# Mutating a helical minibinder against a Bacillus site-specific integrase

The binding site on this Bacillus site-specific integrase poses a mixed chemical problem. Its helices expose aliphatic and aromatic side chains alongside arginines, lysines and histidines, so a binder must cover nonpolar surface while accommodating polar and charged groups. The starting design is a 63-residue minibinder that meets the site with two helices.

Target sequence: MKPKKFYDSEAAKECIKALYQIDIMWRLYFLGAMIGGLRRAEGLAFEWHLDVDWNAGGFYVNRSIPKTIDGKPLIKDPKSKKSKRFVKMPDWYMDELEKYYRMWKKEKLRLGDAWEGGEHQYIFHSGKGKPYYYTTPTTKWSKFTKKYELKKIRLHELRHTMVTLLIESGANYRALQERVGHASYRTTFDIYGHITKKLADVTAELFNNFDPKKRYGQ

Starting binder sequence: SKEEAIEEALEAIDKLVAELAKTVKKFFKSKDDDEQDDLIQEIEDILNAINQVIEDLGDKLAQ

Backbone model:
């Protein structure tokens, strides 16, 4: 197995801190990739009225823009219905997305006839409503990680970071604490510790498998 | 008993965590985007099942 580069929890926290120093649109795009596992091409294709579900709190992945040909985006549907998916995002992300949506609407109104998006509502647009050139997020990501001296990983590898974060935050103990806490605090603590350790073992095995000094030639 | 409910829940969670570990390994080995999407969904489903076991245990312990 080839080594995979990804952020652990601590590196991801450093990345998130740095993301709050950049433009809100690109912050939301990269957080979408790191927290939601969204591919470059999927993020570029999102439109407010088609793909955001404010009640469910996330994105429907209905289309992608894998290439730009002669200045025009190549828009693709998923290959199969299995590729159509809903990506739930944390409430704090959706709150930030709503703030950006209000800014986006104001900017479209300010542009008036200068708007070039037509009836499209591209979330991550290049300034006048058109989507970015398909490789732009890769360039922005590379410059961002360099500027903030973050571990260099490819944009696509944020999906691996997303899975690690999902596992580490994957158990919700609030329901147990609310139902049991006063009556059996020691029992609640022991249950939490057991589950936390088991989930931590899953993620720790991933880091052990990526130690290049331990690889044997095949 | 409440002790039996705890033991049963932790055993169920241990089985789900073993399944999670296998699915996560498949995800990190995968090179196919559509397969990766399916594996992410399986990971989420397993985590949801773990949370359901926790919620059900909470209900039993509150009785």
């Amino acid at each position: 197995m080839k080594p995979k580069k990804f952020y652990d929890s601590e590196a991801a926290k450093e990345c998130i801190k740095a993301l709050y120093q950049i433009d809100i649109m690109w912050r939301l795009y990269f957080l979408g990739a790191m927290i939601g596992g969204l591919r470059r091409a999927e993020g570029l294709a999102f439109e407010w009225h088609l793909d955001v579900d404010w009640n469910a709190g996330g994105f429907y992945v209905n289309r992608s823009i894998p290439k730009t040909i002669d200045g025009k985006p190549l828009i693709k549907d998923p290959k199969s219905k299995k590729s159509k998916r809903f990506v739930k995002m944390p409430d704090w992300y959706m709150d930030e997305l709503e703030k950006y949506y209000r800014m986006w609407k104001k900017e479209k109104l300010r542009l008036g006839d200068a708007w070039e998006g037509g009836e499209h509502q591209y979330i991550f647009h290049s300034g006048k409503g058109k989507p970015y050139y398909y490789t732009t997020p890769t360039t922005k990501w590379s410059k961002f990680t360099k500027k903030y001296e973050l571990k260099k990983i490819r944009l696509h590898e944020l999906r691996h970071t997303m899975v690690t974060l999902l596992i580490e935050s994957g158990a919700n103990y609030r329901a147990l604490q609310e139902r049991v806490g006063h009556a059996s605090y020691r029992t609640t603590f022991d249950i939490y510790g057991h589950i936390t350790k088991k989930l931590a073992d899953v993620t720790a095995e991933l880091f052990n498998n990526f130690d290049p000094k331990k690889r044997y030639g095949q | 008993s409440k002790e039996e409910a705890i033991e049963e829940a932790l055993e169920a969670i241990d089985k789900l965590v073993a399944e999670l570990a296998k699915t996560v390994k498949k995800f990190f080995k995968s090179k196919d985007d559509d397969e990766q999407d399916d594996l992410i969904q399986e990971i989420e489903d397993i985590l949801n099942a773990i949370n359901q076991v926790i919620e059900d245990l909470g209900d039993k312990l509150a009785q």

All structures and outcomes here come from computational prediction, not from measurement. Each trial makes a mutation in the current lead, the best design so far, and is judged against it.

Trial 1. Against the current lead, here the starting design, the I43Y variant loses heavily on predicted affinity. Ile43 on binder helix 2 only grazes target Val163. With tyrosine there, the complex cannot be modelled reliably, so no new contacts can be described. One possibility is that the large phenolic ring does not fit. Ile43 stays.

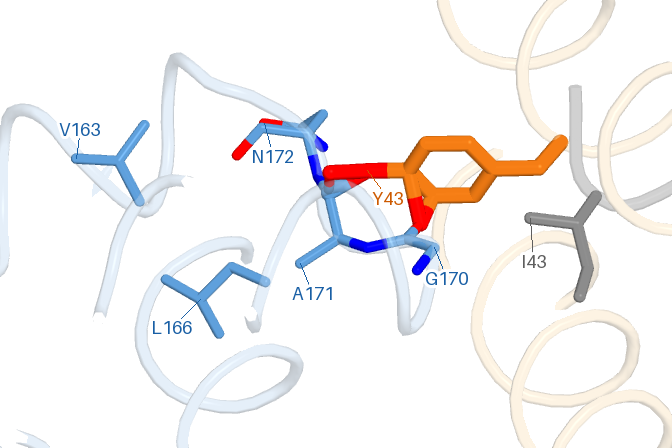
I43Y with target Val163, Leu166, Gly170, Ala171 and Asn172, showing the old side chain in gray, the new one in orange and target residues in blue. These views use one predicted model apiece and draw its polar contacts as dashes; only those that persist from model to model count as bonds in the text.

Trial 2. E44Q is predicted to stabilize the complex with the target. At this helix 2 position, glutamate and glutamine both make only marginal contact with target Leu166, while binder Phe28 loses its packing on target Val163. These contacts do not explain the gain, although removing a charge beside nonpolar surface may help. The variant becomes the current lead.

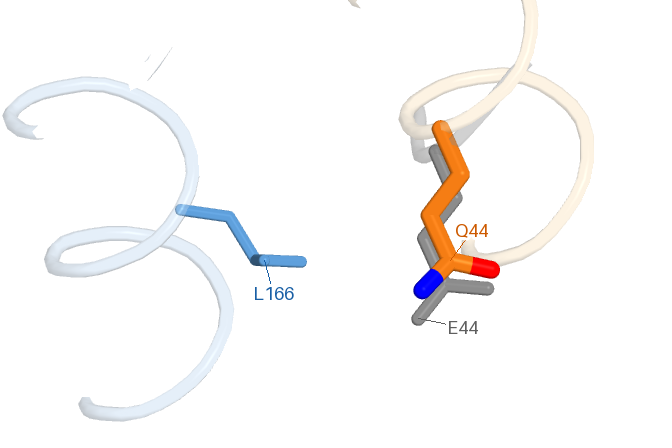
E44Q with target Leu166.

Trial 3. Modelled binding to the target is impaired under D14S. Asp14 on binder helix 1 hydrogen-bonds to target His194, whereas serine loses that bond and merely brushes target Lys198. The short, neutral hydroxyl probably cannot replace the carboxylate as a partner for the histidine. Asp14 is retained.

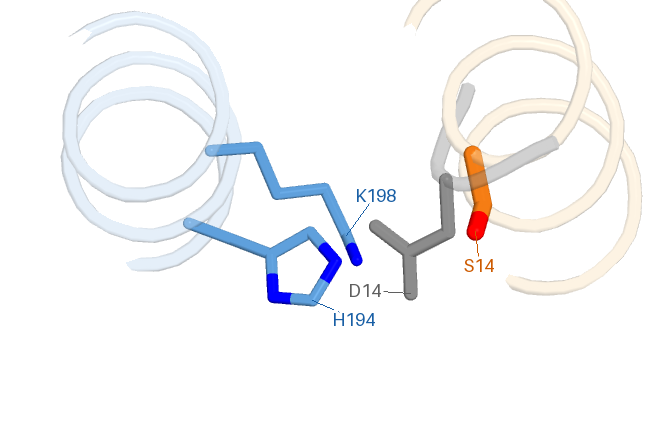
D14S with target His194 and Lys198.

Trial 4. As a result of G58A, predicted affinity increases. Gly58 on binder helix 2 scarcely reaches target Leu176, Arg179 and Val180, but alanine packs against Ala175, Leu176 and Arg179. The methyl group plausibly fills a small gap, and alanine also favors a helix more than glycine does. G58A joins E44Q in the current lead.

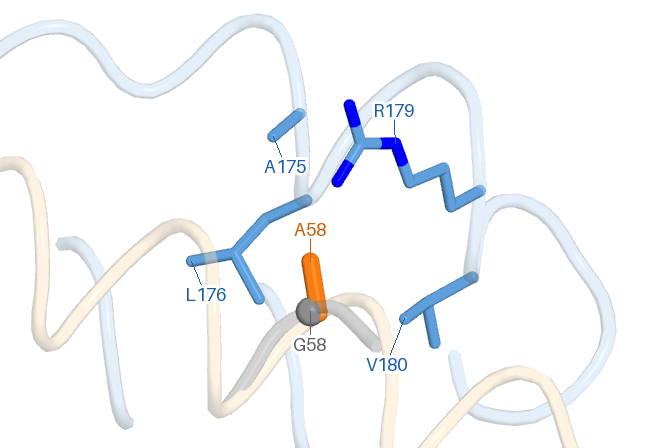
G58A with target Ala175, Leu176, Arg179 and Val180.

Trial 5. Variant V24A is predicted to be affinity-enhancing. Val24 on binder helix 1 rests against target Val163, Ile167 and Leu206, and alanine keeps only the Leu206 contact. The contacts alone do not account for the improvement; relief of crowding or alanine's greater helix propensity may contribute. The current lead now carries V24A/E44Q/G58A.

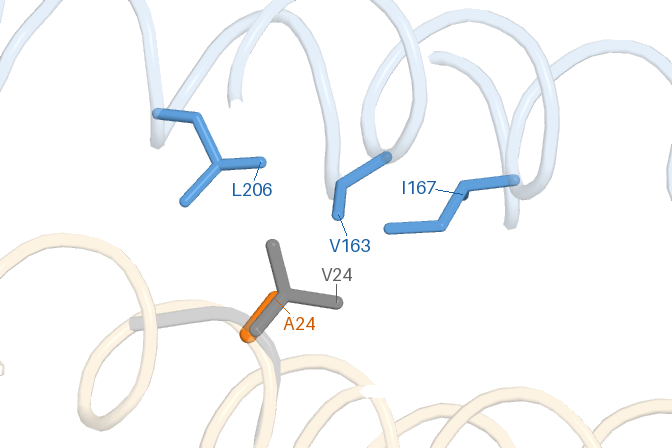
V24A with target Val163, Ile167 and Leu206.

Trial 6. When F28N is put into the binder, computed affinity for the target falls sharply. Phe28 on helix 1 nestles among target Phe6, His160, Val163, Leu206 and Phe210, of which asparagine reaches only Leu206. A small polar amide appears to leave this largely hydrophobic pocket unfilled. Phe28 stays.

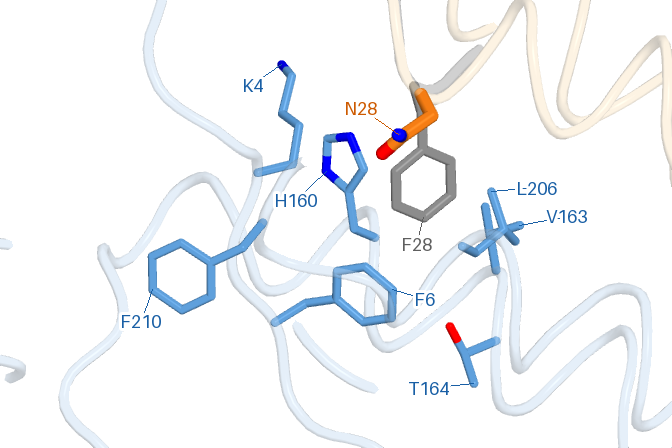
F28N with target residues including Phe6, His160, Val163, Leu206 and Phe210.

Trial 7. Against the current lead, the L10M variant roughly ties on predicted affinity. Leu10 on binder helix 1 lies against target His194, and methionine extends that contact to Ile191 and Ile195. The added packing may be offset by the cost of ordering a more flexible side chain. Leu10 is kept.

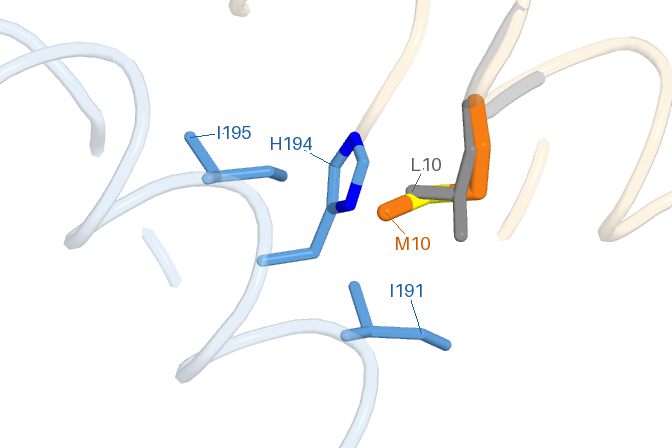
L10M with target Ile191, His194 and Ile195.

Trial 8. A21L leaves the modelled stability of the complex essentially unchanged. Ala21 on binder helix 1 contacts target Val202, and leucine also reaches Glu205, while binder Phe28 loses contact with target Val163. Extra hydrocarbon against a charged residue probably offers little. The mutation is not carried forward.

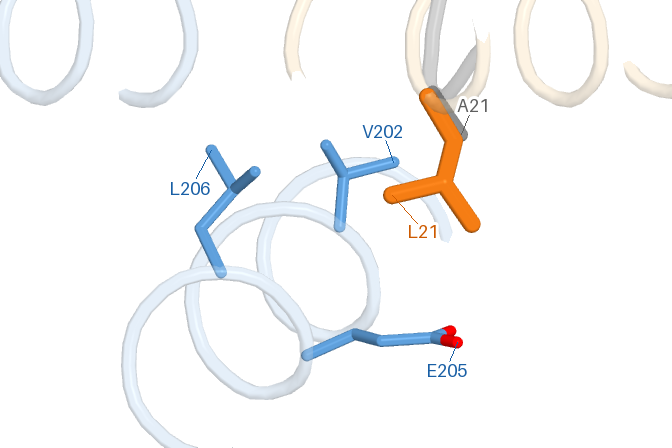
A21L with target Val202, Glu205 and Leu206.

Trial 9. Predicted binding to the target is preserved under I43L. In the current lead, Ile43 lightly touches target Val163, Leu166 and Ile167, whereas leucine settles against Val163. Taken with the tyrosine result, this suggests that the position accepts differently branched aliphatic side chains of the same size more readily than a bulky ring. Ile43 remains.

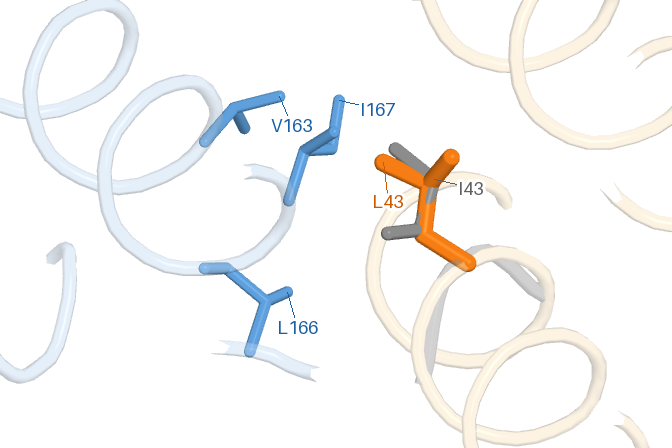
I43L with target Val163, Leu166 and Ile167.

Trial 10. With E55D, computed affinity holds. Glu55 on binder helix 2 forms a salt bridge with target Arg179, and the shorter aspartate trades it for a backbone hydrogen bond with the same residue. Binder Asp59 also pairs with that arginine, which may make the exchange easy to tolerate. Glu55 is retained.

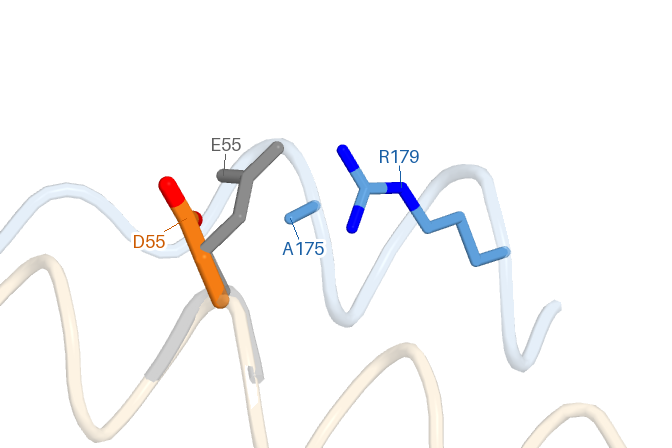
E55D with target Ala175 and Arg179.

Trial 11. Variant N51D is predicted to be strongly affinity-lowering. Asn51 on binder helix 2 hydrogen-bonds to the backbone of target loop residues Gly170 and Asn172, and packs against Ala171 and Asn172. Aspartate keeps all of this except the bond to Gly170. The likely reason is that the amide donates a hydrogen bond to a backbone carbonyl, which a carboxylate would instead repel. Asn51 stays.

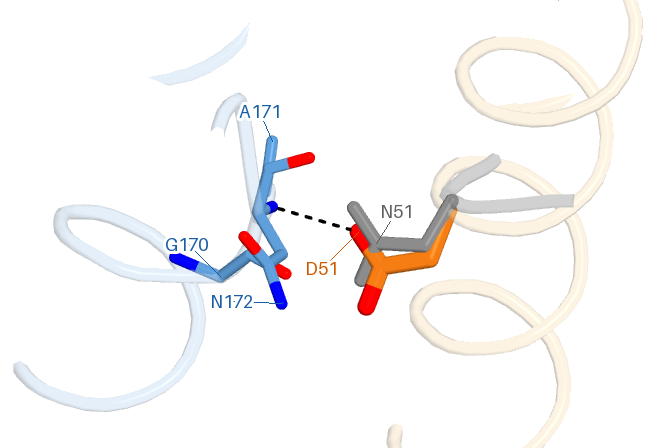
N51D with target Gly170, Ala171 and Asn172.

Trial 12. When F28W is put into the binder, expected affinity for the target holds. Tryptophan keeps the phenylalanine's contacts with target Phe6, His160, Val163, Leu206 and Phe210, and adds packing and a backbone hydrogen bond with Lys4. Unlike asparagine, either aromatic residue seems to fill the pocket adequately. The current lead keeps Phe28.

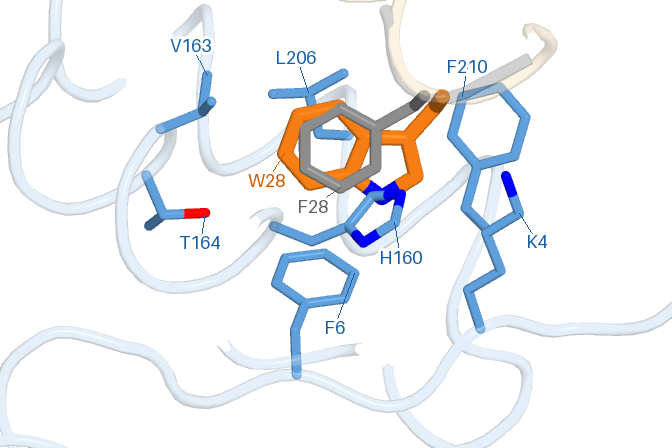
F28W with target residues including Lys4, Phe6, His160, Val163, Leu206 and Phe210.

Trial 13. Against the current lead, the A58D variant loses by a wide margin on predicted affinity. Binder Ala58 sits against target Ala175 and Leu176. Aspartate gives up those contacts for a salt bridge with target Arg179 and hydrogen bonds to Ser184 and Thr188. Meanwhile, binder Ile6, Ile54 and Leu61 lose their packing on target Ile191, Leu176 and Val180, respectively. The new polar bonds apparently cannot repay the cost of burying a charge and disturbing nonpolar neighbors. Ala58 is kept.

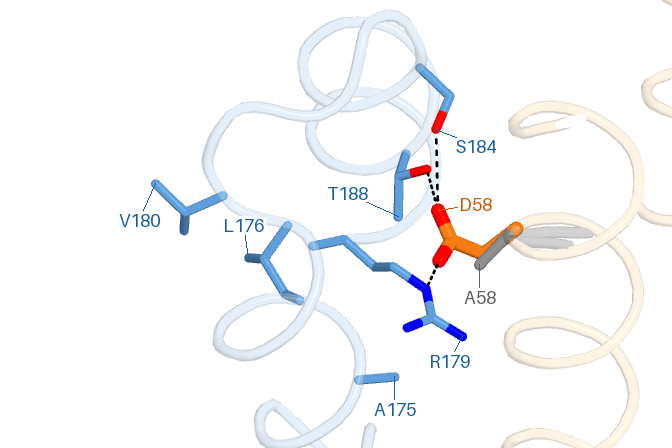
A58D with target Ala175, Leu176, Arg179, Val180, Ser184 and Thr188.

Trial 14. D34T is predicted to leave the complex about as stable as before. Neither aspartate nor threonine at this position on binder helix 2 makes a persistent contact with the target, which probably explains why the charge matters little. Asp34 remains.

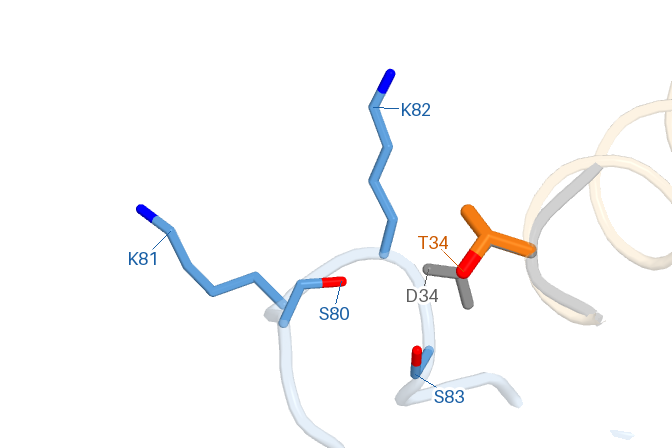
D34T with target Ser80, Lys81, Lys82 and Ser83.

Trial 15. Modelled binding to the target is severely impaired under A58W. Tryptophan exchanges alanine's contacts with target Ala175 and Leu176 for Val180, His182, Thr188 and Tyr192, including a hydrogen bond to Tyr192. Binder Asn51 loses its hydrogen bond and packing with target Asn172, and binder Ile54 parts from target Leu176. The indole probably shifts helix 2 out of its close fit. The mutation is discarded.

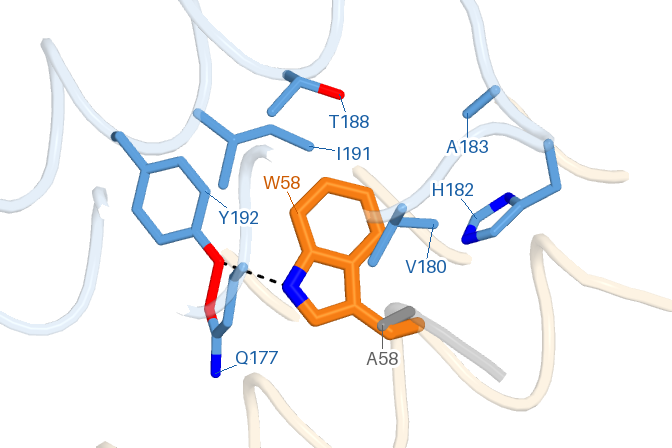
A58W with target residues including Val180, His182, Thr188 and Tyr192.

The best design overall is V24A/E44Q/G58A. It is predicted to bind far better than the starting design, and its interface is modelled with confidence.

Final binder sequence: SKEEAIEEALEAIDKLVAELAKTAKKFFKSKDDDEQDDLIQEIQDILNAINQVIEDLADKLAQ

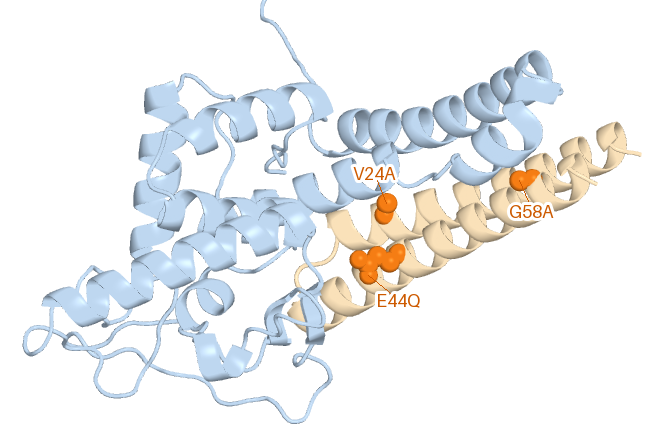
The final complex, with the target in pale blue, the binder in pale orange and the side chains changed by V24A/E44Q/G58A as orange spheres.

The predictions favor a binder with an aromatic side chain at position 28, either phenylalanine or tryptophan, in the pocket around target Phe6, Leu206 and Phe210. They also favor the neutral amide of binder Asn51 against the target's Gly170 loop, and binder Asp14 as a partner for target His194. In the final model, binder Phe27, Ile40, Leu47 and Ile54 add nonpolar packing, while binder Asp33, Asp37 and Asp59 pair with target arginines, although no trial tests these positions.

Elsewhere on the binder, the predictions prefer alanine at 24 and 58, glutamine over glutamate at 44, and isoleucine or leucine at 43. Positions 10, 21, 34 and 55 tolerate the mutations tried without benefit. The changes to avoid are tyrosine at 43, a small polar residue at 28, serine at 14, a carboxylate at 51 or 58, and a bulky ring at 58. Additional contacts do not by themselves raise predicted affinity, and the models appear to favor side chains that fit while leaving the key neighboring interactions in place.